Side-chain swaps in a minibinder against a Leptospira protein

The starting design was a 72-residue minibinder, modelled with two helices lying against a recombinase zinc beta ribbon domain-containing protein from Leptospira.

Target sequence: MLGTTYTLHLFFASIKRRRVKMEKTNETITVRIPRIAEHNGFSEFLADYTISNKCPKCGAKRAVKRWQDYSYDGSKKLLCDRWDNECGHYDNYESIRNEVKKDDFDKLTRMVDEARFKLSSELGREPSLQEITERLEAEGLIPPINEGVHV

Starting binder: NNKNRNADLIHQKLPEIVEVKKKILRAEKALAEVIAAGDDDAEEKAARLEARLDKLKQEAIDIIDFPRKMFQ

A model of the two together, with the target as the first chain:
Amino acid sequence: MLGTTYTLHLFFASIKRRRVKMEKTNETITVRIPRIAEHNGFSEFLADYTISNKCPKCGAKRAVKRWQDYSYDGSKKLLCDRWDNECGHYDNYESIRNEVKKDDFDKLTRMVDEARFKLSSELGREPSLQEITERLEAEGLIPPINEGVHV
Amino acid sequence: NNKNRNADLIHQKLPEIVEVKKKILRAEKALAEVIAAGDDDAEEKAARLEARLDKLKQEAIDIIDFPRKMFQ
Repeated sequence: MLGTTYTLHLFFASIKRRRVKMEKTNETITVRIPRIAEHNGFSEFLADYTISNKCPKCGAKRAVKRWQDYSYDGSKKLLCDRWDNECGHYDNYESIRNEVKKDDFDKLTRMVDEARFKLSSELGREPSLQEITERLEAEGLIPPINEGVHV
Repeated sequence: NNKNRNADLIHQKLPEIVEVKKKILRAEKALAEVIAAGDDDAEEKAARLEARLDKLKQEAIDIIDFPRKMFQ
């Protein structure tokens, strides 16, 4: 007599998995900008940032027109990527850096949640953070702890 | 290179990252409940929760930006 209620639970769990696995179709763009606002014209402060090609405010295609121009810090300058968006929304460099950091945070928390879900099913209980970390290492998703922080 | 550096920071910061994510999820749920309830003070409660969410999201960015926030 585990009829309709048990079956519906499995059915809804299956639907949730399908929704979670829906693939993103967005493409990305890579822009070369200063890593910090006060770059003092030193080129080693440039970095490449890979972001969605969709405007985060409205979803319209981003950076349709691209060029290089100088980023100024007082009397010094550094050649950086600039772009216009068709939607007219503006992308300042700090918002680009924060967008990538937020994407990294979201990616990491998804990896942790997926490992937690798999382990919970295997163990029949909530896994510890250590168990989750060991699973991520075993799957090659994160490397072992490295003493060389600056490497 | 950015991927490897983030992985090293992940090991050092993983507990904080998980805790901040939990706090964000709790605050988002509380905000949705406040809006759904529609009490007389819903606007004030929602404003406080939105301010808390803004701080938590900035905390999440700060954790990932470990080199700029090196602890002494």

The binder's first helix ran from the target's Pro143 and Ile145 loop, past Thr133, to Leu108 and Phe105. Its second helix also met Phe105, along with the charged target residues Lys101 and Asp104. All structures and changes in binding described here were predicted, not measured. Each mutant was built on, and compared with, the best design so far, called the baseline.

The first mutant was Ala7Trp/Pro15Glu, at positions touching target Pro143 and Leu129, respectively. It was disfavored by the calculation. No reliable bound structure emerged, so crowding by tryptophan and a charge beside leucine were both possible causes.

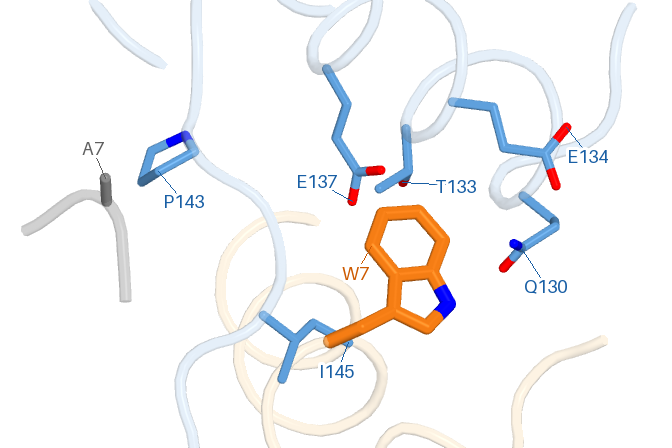
Ala7Trp overlaid on the earlier pose near target Pro143 and Ile145, with the old side chain gray, the new one orange and target residues blue. Each close-up shows one of several predicted models, with close polar atoms joined by dashes; a bond that most other predictions lack is treated as absent in the text.

In Asn6Lys/Lys21Leu, the asparagine had no regular partner, while the lysine lay against target Phe105 and Thr109. The pair was expected to hurt. The binder could not be placed with confidence, leaving the cause unclear.

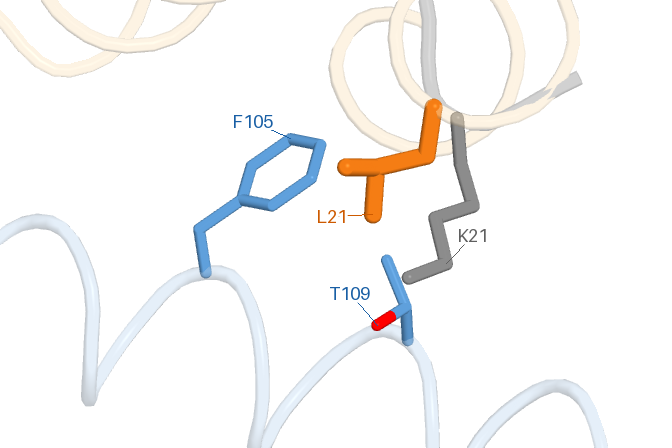
Lys21Leu overlaid on the earlier pose, beside target Phe105 and Thr109.

Lys21Arg/Ala60Gln changed two residues that both touched target Phe105. Binding was predicted to weaken, and the model settled on no dependable arrangement. Either larger side chain may have crowded the ring.

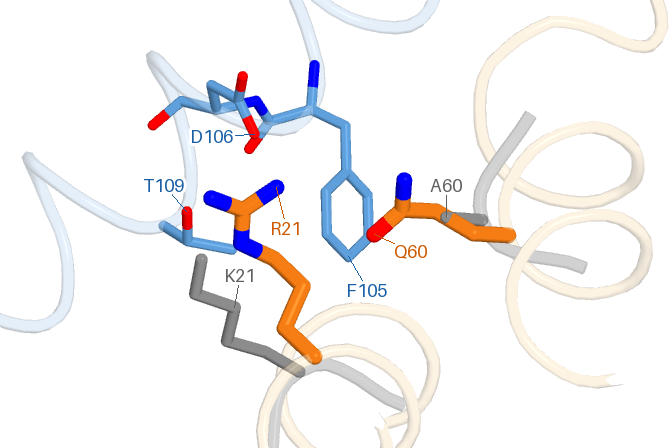
Lys21Arg/Ala60Gln overlaid on the earlier pose, near target Phe105, Asp106 and Thr109.

Asp8Ile replaced a first-helix aspartate that had no lasting contact with the target. The calculation strongly favored it, and it became the baseline. The binder shifted, and its Ile8 rested on target Ile145. A hydrophobic side chain probably suited this nonpolar neighbor better than a carboxylate, which is costly to take out of water.

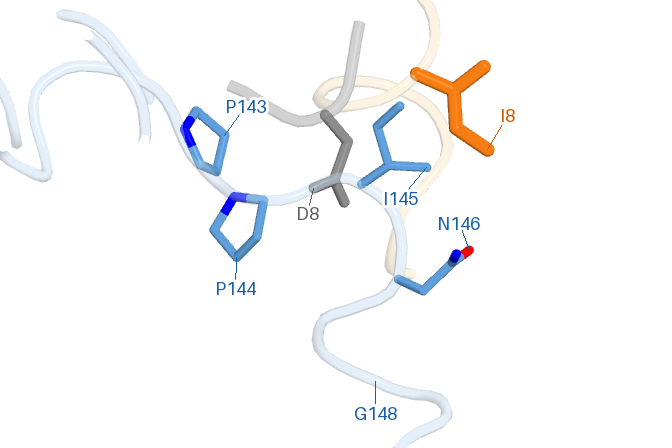
Asp8Ile beside the target loop containing Pro143, Ile145 and Asn146.

Ile61Ser/Ile64Asp altered the second helix, where Ile61 touched target Asn98 and Lys101, and Ile64 touched target Leu8, Lys101 and Phe105. It was predicted to be very damaging. No trustworthy complex formed, plausibly because two short polar residues supplied too little nonpolar surface.

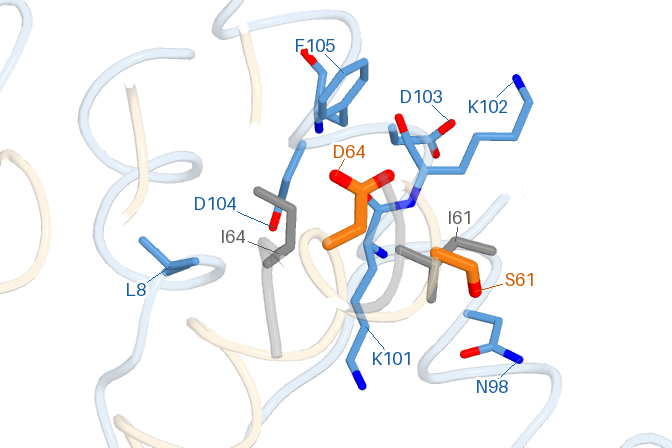
Ile61Ser/Ile64Asp overlaid on the earlier pose, around target Asn98, Lys101, Asp104 and Phe105.

Neither residue replaced in Lys57Asp/Pro67Phe had a consistent target partner. This mutant was predicted to strengthen binding, and both swaps were kept. In an adjusted pose, Asp57 formed a salt bridge with target Lys102, Phe67 met target Leu108, and binder Ile10, Ile61 and Arg68 gained contacts. Charge pairing, added hydrophobic contact and removal of a helix-straining proline could each have contributed.

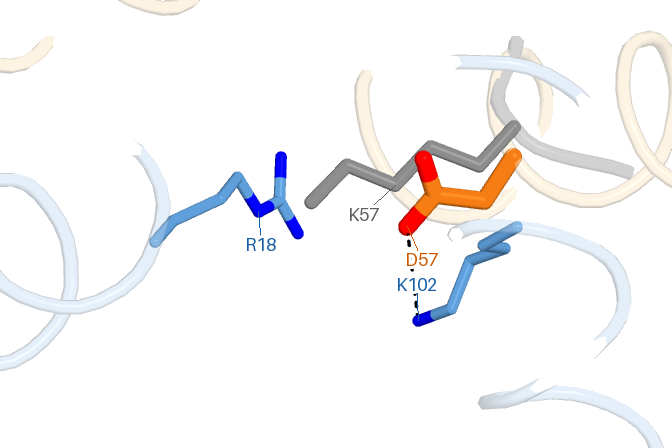
Lys57Asp near target Arg18 and Lys102, with the old binder overlaid on the new pose.

Ile10Val/Glu43Tyr shortened a residue touching target Ile142 and Pro143 and replaced an unengaged glutamate. It was predicted to be harmless, with no real gain, so the baseline stood. Val10 retained only Ile142. As the binder moved, its Leu14 and His11 gained contacts while its Asn4 and Ala7 lost some, perhaps an even trade.

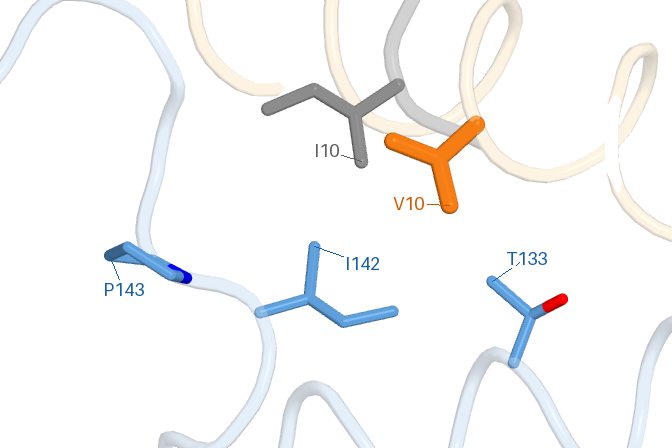
Ile10Val among target Thr133, Ile142 and Pro143.

In Ile35Glu/Glu43Gly, the isoleucine touched target Phe11 and the glutamate had no stable partner. The calculation was indifferent, and neither swap was kept. The pose shifted and neither new residue engaged the target, suggesting that the Phe11 contact was dispensable.

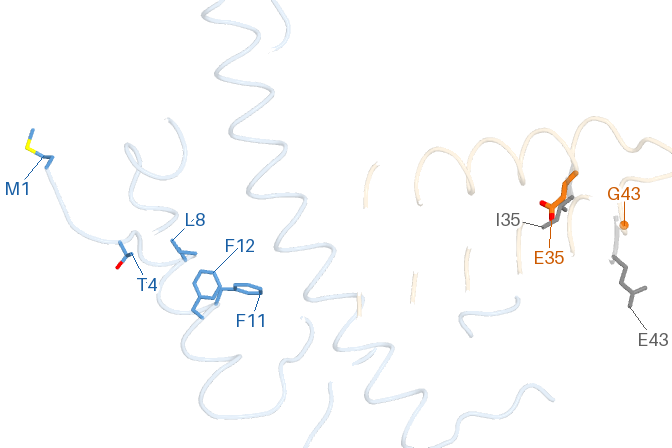
Ile35Glu/Glu43Gly with target Leu8, Phe11 and Phe12.

Asn1Ser/Val20Ile changed the binder's free tip and a valine resting on target Phe105. It was predicted to be tolerated, without displacing the baseline. Ser1 stayed free and Ile20 met the same ring, so the extra carbon apparently added little.

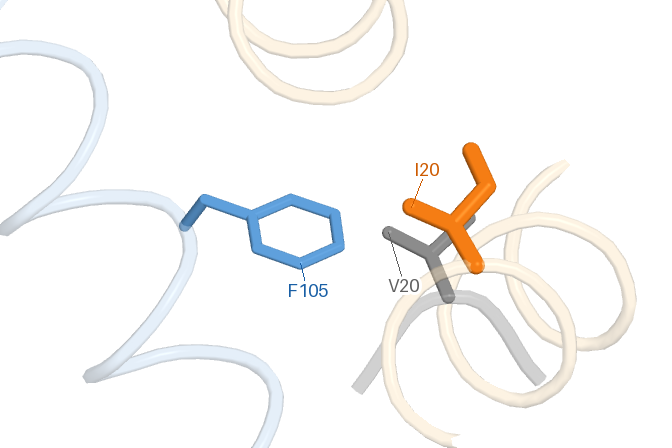
Val20Ile beside target Phe105.

Ala60Asn changed another neighbor of target Phe105, this time on the second helix. It was expected to hurt badly. No convincing bound structure remained. Together with the earlier glutamine mutant, this suggested a tight space against the ring that suited a methyl group better than a larger, polar amide.

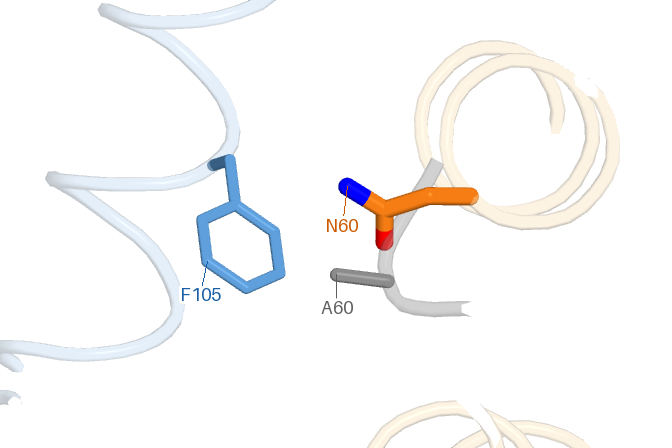
Ala60Asn beside target Phe105.

In Leu31Met/Asp65Gln, the leucine made no persistent contact, while the aspartate formed a salt bridge with target Lys101. The combination was predicted to be harmful. Gln65 hydrogen-bonded to that lysine, Met31 found no partner, and binder Phe67 lost target Leu108. A neutral amide was probably a poor substitute for the negative charge.

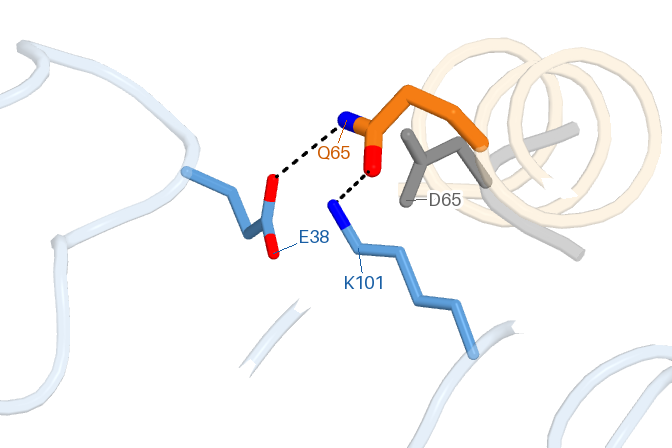
Asp65Gln with target Glu38 and Lys101.

Ile64Val/Phe71Met involved an isoleucine against target Lys101, Asp104 and Phe105, and a phenylalanine without a regular partner. Predicted to be advantageous, it became the baseline. Val64 kept the same neighbors, Met71 reached target Pro143, and binder Ile17 gained target Thr109. The benefit could have come from an easier fit for valine, the flexible methionine's new contact, or both.

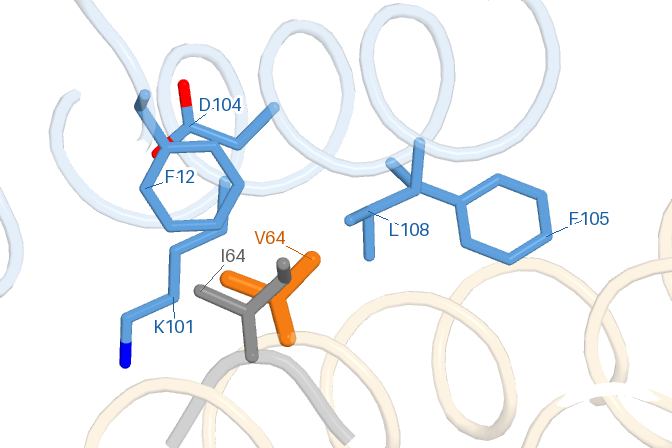
Ile64Val among target Lys101, Asp104, Phe105 and Leu108.

His11Leu/Ala60Asn combined the alanine swap beside target Phe105 with one in the first helix. His11 touched target Thr133, Glu137, Ile142 and Ile145 and hydrogen-bonded to the backbone of Pro143. The mutant was heavily disfavored by the calculation and could not be reliably positioned. Leucine's side chain could not make that bond, but Asn60 alone had already carried a large penalty, so the histidine's importance stayed unresolved.

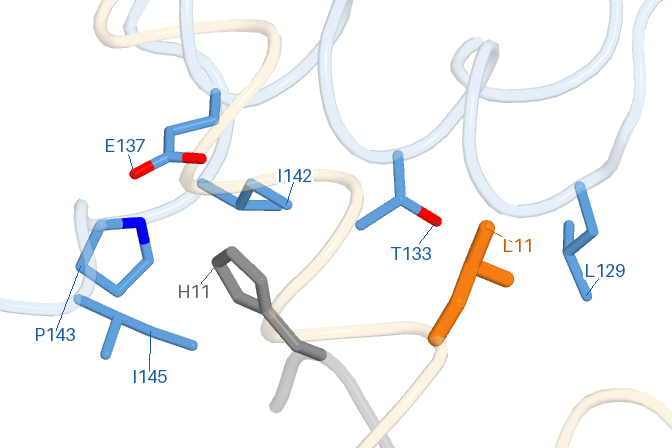
His11Leu overlaid on the earlier pose, among target Thr133, Glu137, Pro143 and Ile145.

In Ile10Thr/Val64Leu, the isoleucine lay on target Ile142 and Pro143, and the valine on target Lys101, Asp104 and Phe105. Predicted binding weakened sharply. Thr10 kept its partners, but Leu64 lost Phe105 and binder Arg68 no longer rested on Lys101. Leucine, which branches farther from the backbone than valine or isoleucine, may have fitted poorly, although threonine's polarity could also have mattered.

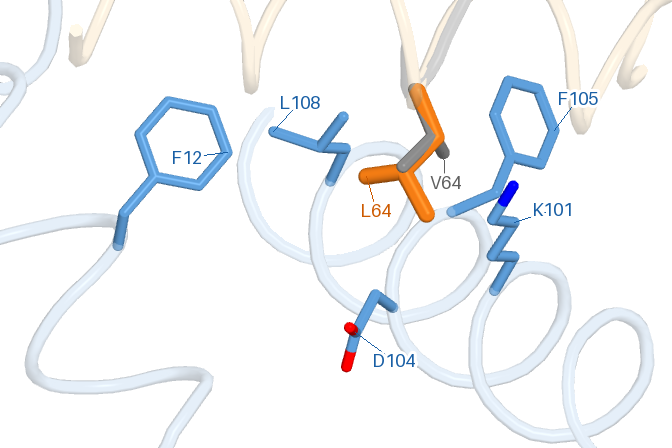
Val64Leu near target Lys101, Asp104 and Phe105.

Ile17Val/Arg68Pro replaced an isoleucine touching target Phe105, Leu108 and Thr109, and an arginine that lay against target Lys101 and formed a salt bridge with Asp104. It was predicted to be damaging. The binder shifted, Val17 lost Thr109, and Pro68 held none of the arginine's contacts. Those losses, or proline's distortion of the helix, could explain the result.

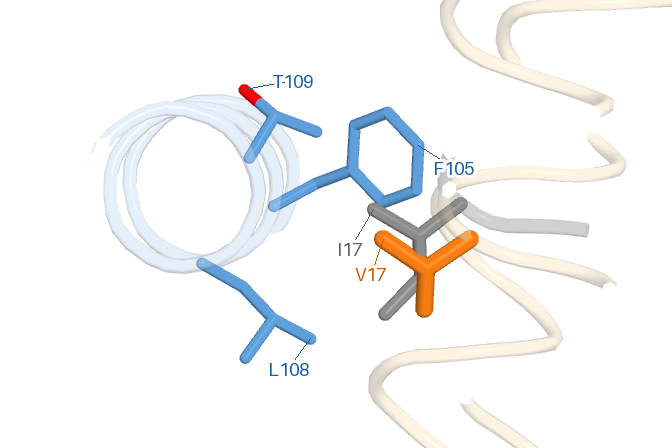
Ile17Val beside target Phe105, Leu108 and Thr109.

Asn1Tyr/Leu14Val altered the free tip and a leucine contacting target Thr133 and Leu136. It was expected to neither help nor hurt, and was set aside. Val14 kept only Leu136, but binder Ile17 and Phe67 picked up target Val112 and Phe11, respectively, possibly compensating.

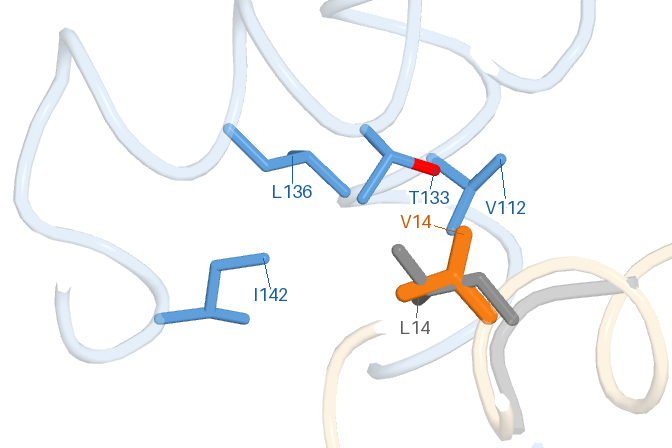
Leu14Val among target Val112, Thr133, Leu136 and Ile142.

Val64Asp changed just the valine facing target Lys101, Asp104 and Phe105. The calculation disfavored it. Asp64 still touched Lys101 but lost Phe105 and sat close to the negative Asp104. Charge repulsion and lost nonpolar contact were the likely costs.

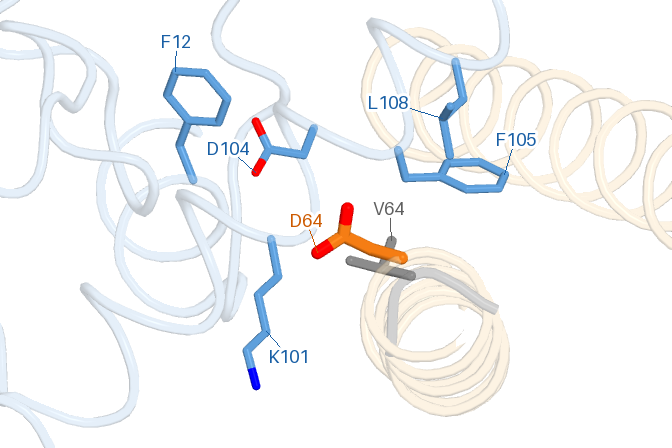
Val64Asp near target Lys101, Asp104 and Phe105.

Ile24Met replaced a residue that only grazed target Phe105. It was predicted to be neutral and was not carried forward. Methionine made fuller contact with the ring, and the contacts did not explain why that brought no gain.

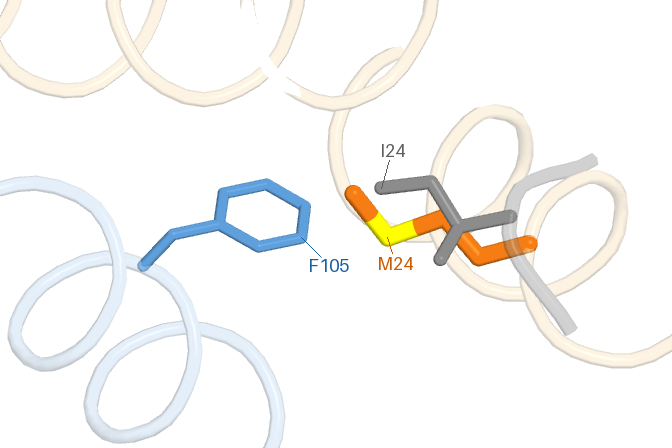
Ile24Met beside target Phe105.

Asn1Ser/Ile8Met changed the unengaged tip and the isoleucine on target Ile145. The swaps were predicted to be tolerated, leaving the baseline in place. Ser1 brushed target Val149 and Met8 kept Ile145, suggesting that position 8 needed hydrophobic character more than one particular shape.

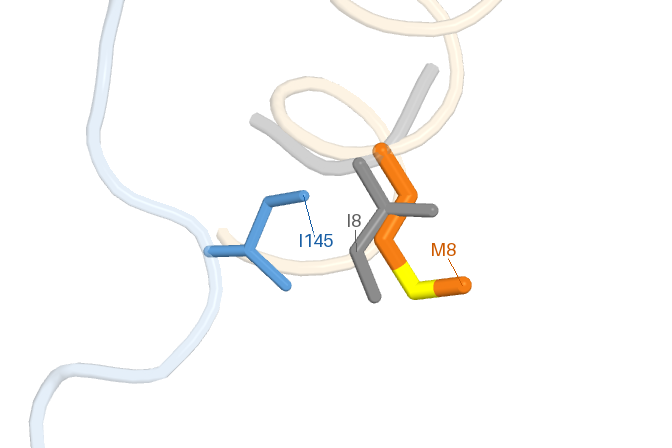
Ile8Met beside target Ile145.

The best design overall carried Asp8Ile/Lys57Asp/Ile64Val/Pro67Phe/Phe71Met. The calculation strongly favored it over the start, and its interface was modelled with confidence.

Final binder: NNKNRNAILIHQKLPEIVEVKKKILRAEKALAEVIAAGDDDAEEKAARLEARLDKLDQEAIDIVDFFRKMMQ

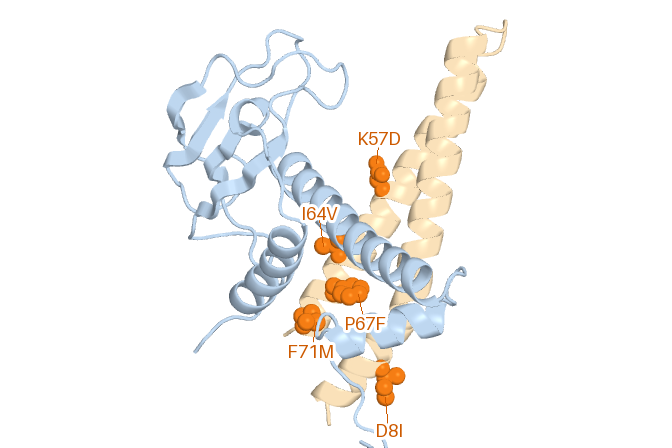
The final complex, with the target pale blue, the binder pale orange and side chains that differ from the start as orange spheres.

Against this target, the predictions favored nonpolar cover on two patches. On the target's Ile142 to Ile145 loop, the clearest gain came from a hydrophobic residue at binder position 8, where isoleucine and methionine did about equally well. Binder Ala7, Ile10, His11 and Met71 also met this loop, with the histidine adding a hydrogen bond to its backbone. Around target Phe105 and Leu108, the preferred binder had a small alanine at 60, a compact valine at 64 and phenylalanine at 67, supported by Ile17, Val20 and Lys21, with Ile61 on the neighboring lysines.

Beside that patch, the predictions favored complementary charges: binder Asp57 and Asp65 against target Lys102 and Lys101, and binder Arg68 against target Asp104. These were only changed in paired swaps, so their individual worth remained an inference. Binder positions 1, 35 and 43 appeared permissive, and 10, 14, 20 and 24 accepted conservative hydrophobic swaps. The clearest things to avoid were asparagine at 60 and aspartate at 64. Paired swaps also cast doubt on glutamine at 60, leucine at 64, proline at 68 and replacing Lys21.